Target, the fluorescence recovery protein from Mesorhizobium (possibly one domain of it): MNDSSWSASEKKLARHAFDKALEAALAKTMAEFKSKASAVTVPSQMWELEAYLREQRRDIDRTFDYRYSQLLYVFTHLIRAGCLDEKLLAGLSQDKRDVIRRDLAFAAGRPASG

Starting antibody Fv: VH: EVQLVQSGAEVKKPGASVKVSCKASGYDFLFNYMHWVRQAPGQGLEWIGYIEPLFGETTYRRKFQGRVTMTADTSTSTVYMELSSLRSEDTAVYYCARVPYGSLELDYWGQGTLVTVSS VL: DVQVTQSPSSLSASVGDRVTITCRSSQSLLYEDGIILLSWYLHKPGKAPQLLIYEASNRASGVPDRFSGSGSGTDFTLTISSLQPEDFATYYCQQISNSQLTFGQGTKVEIK

The site was a largely helical surface, with Tyr73 and its neighbours facing the heavy chain and the stretch from Val99 to Ala112 meeting both chains. It presented several arginines and another aromatic side chain, Phe106. Antibody residues carry the prefix H: (heavy) or L: (light), target residues have none, and numbering is sequential along each chain. All structures and effects on binding were computed, not measured, and may be mistaken.

The starting Fv served as the first working design, and H:p.Leu104Glu weakened its predicted binding. In CDR-H3, H:Leu104 had rested against Arg102. Although glutamate can pair with arginine, the mutant could not be placed reliably on the target, suggesting that nonpolar contact mattered more here than complementary charge.

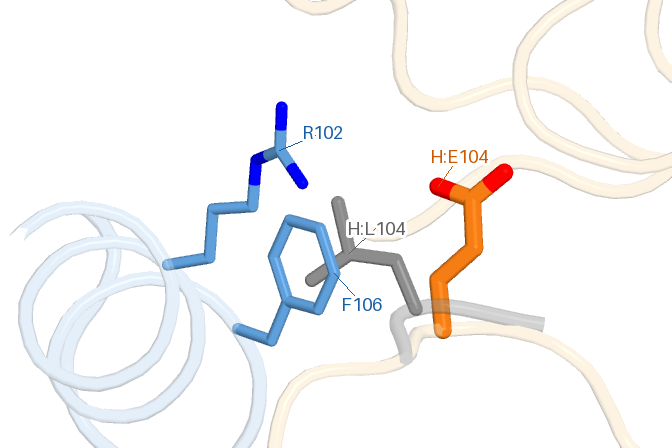
H:p.Leu104Glu is shown with Arg102 and Phe106; in the close-ups, old side chains are gray, new ones orange and target residues blue. Dashes in these pictures mark polar contacts in a single prediction; some don't hold up in repeat predictions, and the text doesn't count them.

For H:p.Asp28Ser/H:p.Leu104Phe/L:p.Asp33Arg, predicted binding was also weaker, and the binding mode was uncertain. Originally, H:Asp28 in CDR-H1 had hydrogen-bonded to Gln70, H:Leu104 had met Arg102, and L:Asp33 in CDR-L1 had formed a salt bridge with Arg101 while lying near Asp98. Reversing that charge may have traded repulsion from Asp98 for repulsion from Arg101, but the three effects could not be separated.

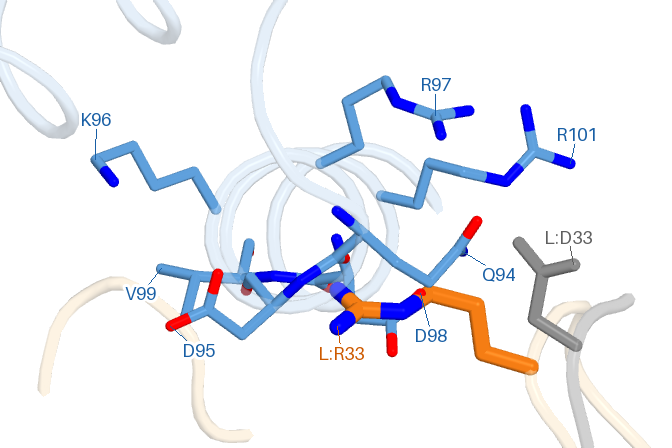
L:p.Asp33Arg is overlaid on the earlier design's pose, near Arg97, Asp98 and Arg101.

The design H:p.Asn32Phe/H:p.Tyr101Leu/L:p.Leu101Met was predicted to bind more weakly and yielded no dependable complex. H:Tyr101 in CDR-H3 had packed against Leu72, Tyr73, Thr76, Val99 and Asp103, with hydrogen bonds to Thr76 and the Leu72 backbone. H:Asn32 had only grazed Tyr73, and L:Leu101 had made no persistent contact. Loss of the well-packed ring and added bulk at H:32 were both plausible causes.

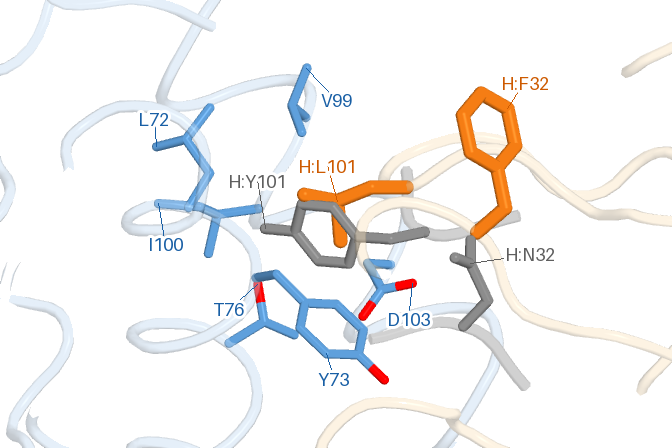
H:p.Asn32Phe/H:p.Tyr101Leu is shown with Leu72, Tyr73, Thr76, Val99 and Asp103.

In CDR-H2, H:p.Phe55Gln gave weaker predicted binding. The phenylalanine had lain against Thr63 and His77, whereas the glutamine design had no well-defined placement. A flexible polar amide was probably a poor substitute for the ring's broad nonpolar face.

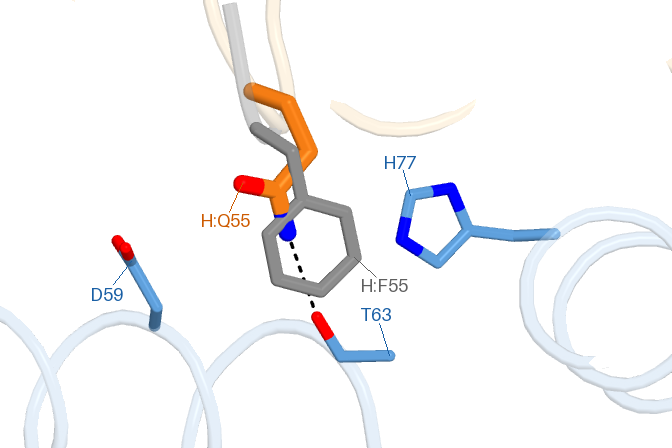
H:p.Phe55Gln appears beside Asp59, Thr63 and His77.

With H:p.Phe31Asn in CDR-H1, predicted binding became much stronger, and this became the working design. The phenylalanine had packed against Gln70 and Tyr73, while asparagine only brushed Ser69 and Tyr73. Elsewhere, L:Ile35 gained contact with Arg101, and H:Glu52 lost its packing on Tyr73. These contacts did not readily explain so large a gain, though the bulky ring may have hindered the seating of the Fv.

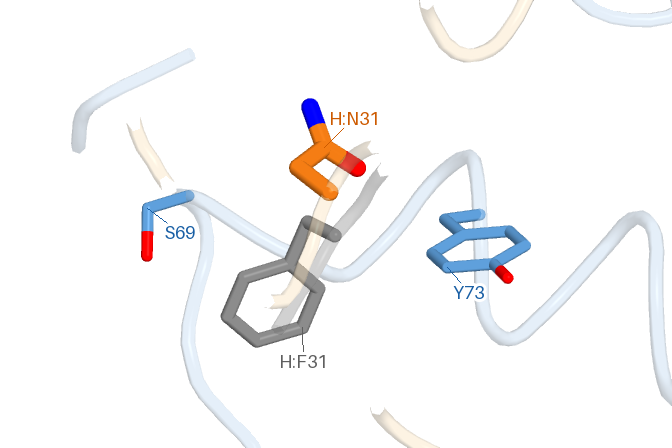
H:p.Phe31Asn is shown with Ser69 and Tyr73, with the old binder overlaid on the new pose.

At the adjacent position, H:p.Asn32Phe made predicted binding much weaker. The asparagine had been in marginal contact with Tyr73, and no reliable arrangement emerged with phenylalanine. The position probably lacked room for a ring, or needed asparagine to shape the loop.

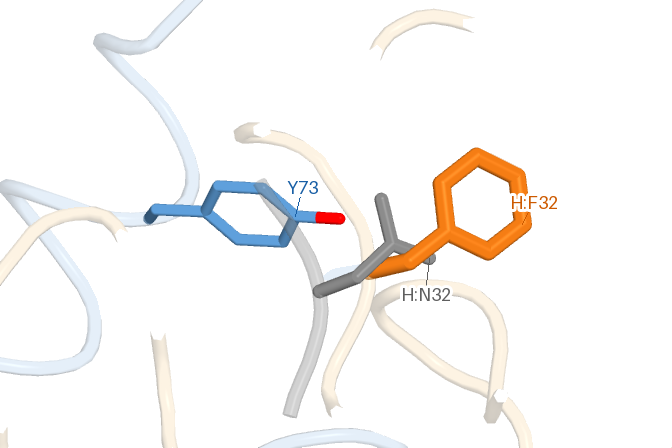
H:p.Asn32Phe appears next to Tyr73.

L:p.Leu30Asp, in CDR-L1, led to weaker predicted binding. Leucine had lightly touched Pro111 and Ala112, whereas aspartate held no lasting contact. L:Tyr31 lost its packing on Ala108, although H:Tyr33 gained contact with Phe106 and L:Ser99 bonded to the Ala108 backbone. The leucine may have helped to position its loop.

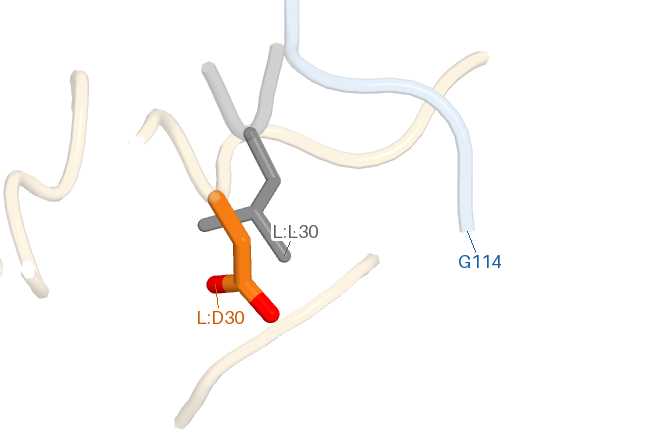
L:p.Leu30Asp is shown with Gly114.

Predicted binding was weaker for H:p.Tyr33Gly. This CDR-H1 tyrosine had packed against Tyr73 and Asp103 and hydrogen-bonded to Arg80 and Asp103, and glycine retained none of these interactions. The salt bridge to Arg80 passed from H:Glu52 to H:Glu57, which also bonded to His77, but the rearrangement apparently did not compensate.

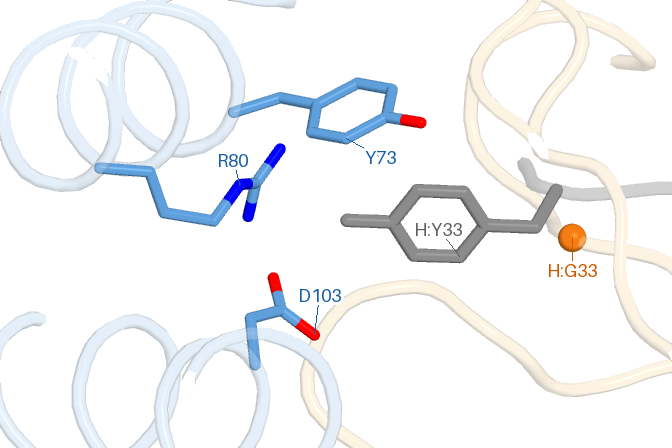
H:p.Tyr33Gly appears among Tyr73, Arg80 and Asp103.

In CDR-L3, L:p.Ser99Gly weakened predicted binding. A main-chain hydrogen bond between the serine and Phe106 gave way to glancing contacts from Phe106 to Gly109, and L:Tyr31 lost its packing on Ala108. Because glycine can form the same backbone bond, the loss more likely reflected added loop flexibility.

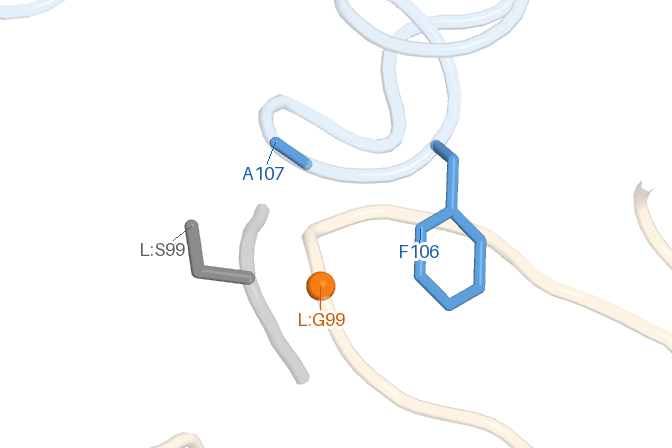
L:p.Ser99Gly is shown with Phe106 and Ala107.

The combination H:p.Glu52Tyr/H:p.Phe55Ala/L:p.Asn98Ser had much weaker predicted binding. H:Glu52 had supplied a hydrogen bond to Tyr73 and a salt bridge to Arg80, while H:Phe55 had covered Thr63, Tyr73, Val74 and His77 and bonded through its backbone to Arg62. Both replacements merely packed against Tyr73. L:Ser98 gained hydrogen bonding to the Ala108 backbone, where asparagine had made only light contact. The CDR-H2 losses probably outweighed this gain, although none of these mutations was tested alone.

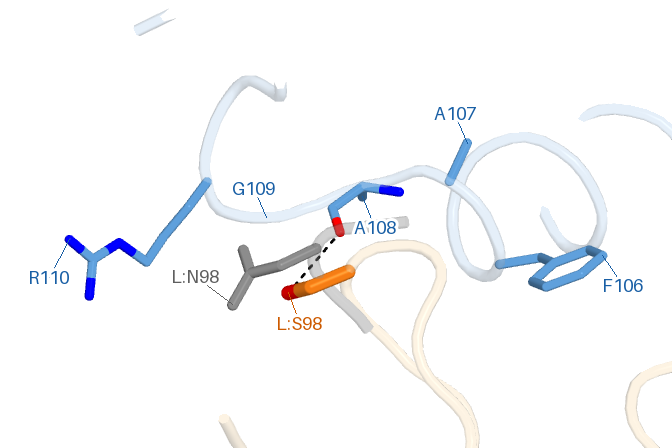
L:p.Asn98Ser appears alongside the target segment from Phe106 to Arg110.

H:p.Val99Gln, in CDR-H3, strengthened predicted binding and was carried forward. Valine had made no consistent contact with the target, but glutamine lay against Phe106, as H:Tyr33 now did too. The longer side chain seemed to help enclose the target's ring.

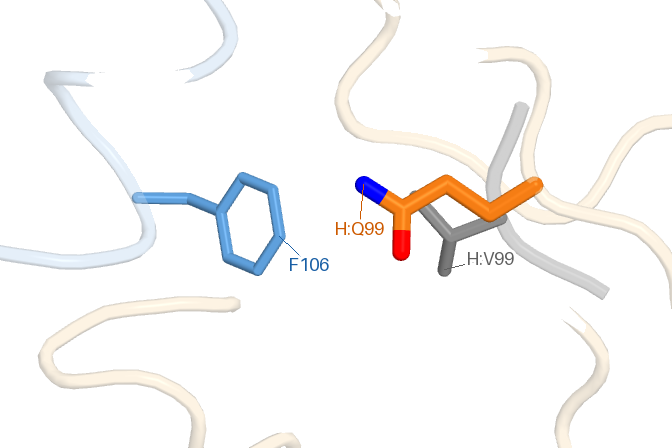
H:p.Val99Gln is shown with Phe106.

L:p.Tyr31Met left predicted binding essentially unchanged and was not retained. Tyrosine had packed against Arg110, and methionine spread across Gly109, Arg110 and Pro111. This target loop appeared to accept either an aromatic or a flexible nonpolar partner.

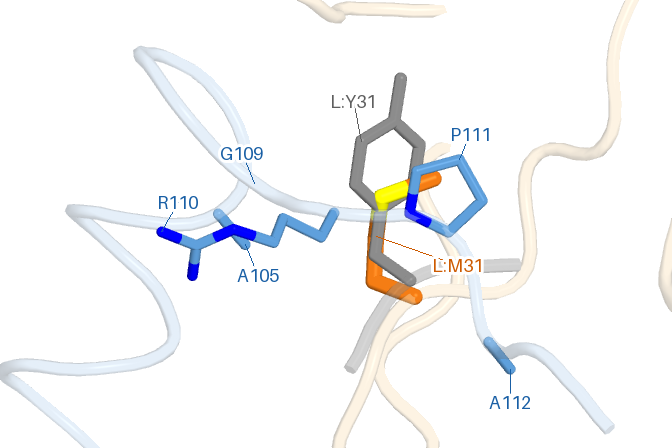
L:p.Tyr31Met appears with Ala105 and the loop from Gly109 to Ala112.

With H:p.Phe55Ile/H:p.Gly102Arg/L:p.Glu32Asp, predicted binding was much weaker, and the complex could not be modelled with confidence. H:Phe55 had covered the patch around Val74, H:Gly102 had skimmed Val99, Arg102 and Asp103, and L:Glu32 had leaned on Arg110. Removing the ring, placing a large cation near Arg102 and shortening the acidic side chain could each have contributed.

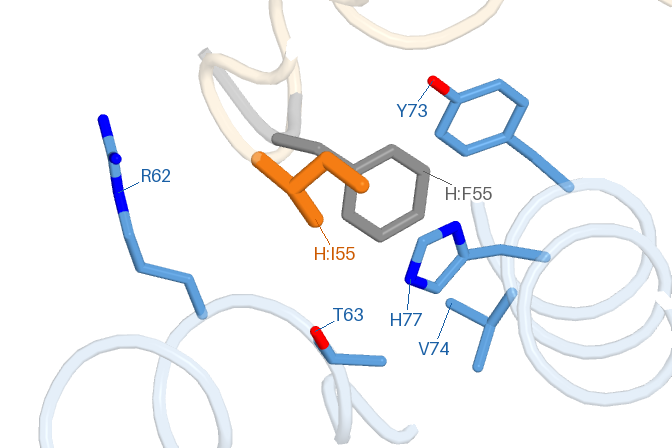
H:p.Phe55Ile is shown with Arg62, Thr63, Tyr73, Val74 and His77.

Predicted binding stayed about the same with L:p.Ile96Ala in CDR-L3, so the working design was kept. Alanine contacted Phe106 as isoleucine had. New packing of L:Leu101 on Phe106 and L:Leu37 on Ala105 may have offset the smaller side chain.

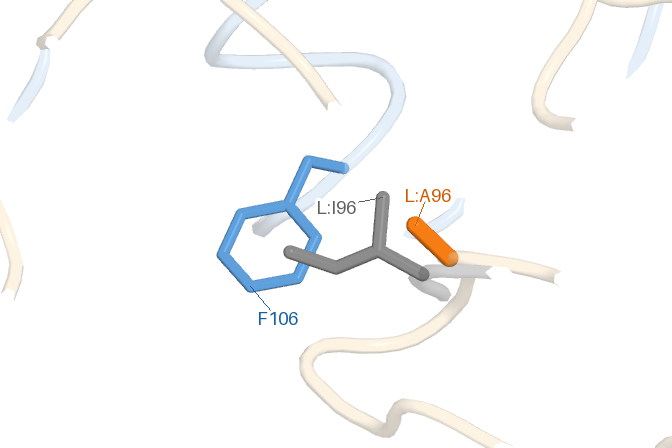
L:p.Ile96Ala appears beside Phe106.

The single mutation H:p.Gly102Gln produced much weaker predicted binding. Glutamine packed against Val99, which glycine had scarcely touched, but neighbouring H:Tyr101 lost both its hydrogen bond and its packing with Thr76. Together with the arginine-containing design, this suggested that CDR-H3 needed the small size or backbone freedom of glycine to seat its ring.

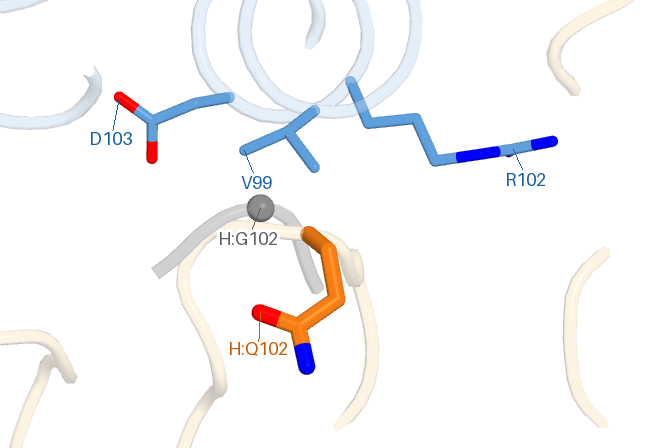
H:p.Gly102Gln is shown with Val99, Arg102 and Asp103.

For H:p.Asn31Val/H:p.Gly56Glu/H:p.Tyr101Phe, predicted binding was stronger, and all three mutations entered the working design. H:Val31 packed against Gln70 and Tyr73, which asparagine had only brushed. In CDR-H2, H:Glu56 turned a faint contact with Arg62 into packing and a salt bridge. H:Phe101 gave up the hydrogen bonds to Leu72 and Thr76 but kept the ring's packing partners, and the H:Asn32 backbone gained a bond to Tyr73. No single mutation could be credited, although the hydroxyl was dispensable in this combination.

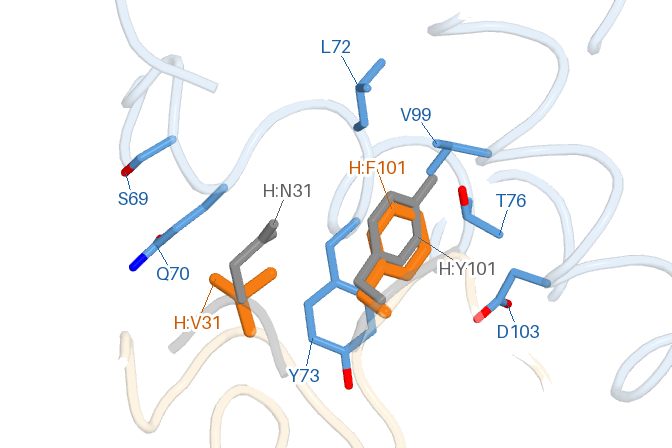
H:p.Asn31Val/H:p.Tyr101Phe appears with Gln70, Leu72, Tyr73, Thr76, Val99 and Asp103.

The best design overall was H:p.Phe31Val/H:p.Gly56Glu/H:p.Val99Gln/H:p.Tyr101Phe, with much stronger predicted binding than the starting Fv. Its sequence was: VH: EVQLVQSGAEVKKPGASVKVSCKASGYDFLVNYMHWVRQAPGQGLEWIGYIEPLFEETTYRRKFQGRVTMTADTSTSTVYMELSSLRSEDTAVYYCARQPFGSLELDYWGQGTLVTVSS VL: DVQVTQSPSSLSASVGDRVTITCRSSQSLLYEDGIILLSWYLHKPGKAPQLLIYEASNRASGVPDRFSGSGSGTDFTLTISSLQPEDFATYYCQQISNSQLTFGQGTKVEIK

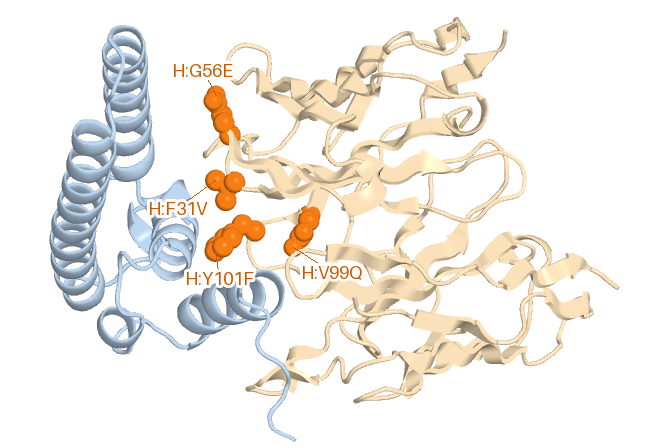
The whole final complex is shown with the target in pale blue, the binder in pale orange and side chains that differ from the start as orange spheres.

Overall, the predictions favored a binder that surrounded Tyr73 and Phe106 and met the nearby arginines with acidic side chains. Around Tyr73, they favored aromatic rings at H:33, H:55 and H:101, with a smaller residue such as valine or asparagine at H:31. Phe106 was best served by glutamine at H:99, alongside H:Tyr33, H:Tyr50, H:Leu104 and backbone hydrogen bonds from CDR-L3. In the best design, H:Glu52 paired with Arg80, H:Glu56 with Arg62, L:Asp33 with Arg101 and L:Glu55 with Arg102, though none of these acidic residues was tested in isolation. Methionine at L:31 and alanine at L:96 were tolerated without benefit.

The predictions disfavored phenylalanine at H:31 or H:32, long side chains in place of H:Gly102, removal of the ring at H:33 or H:55, and glycine at L:99. Despite the site's many arginines, they also disfavored acidic replacements for H:Leu104 and L:Leu30.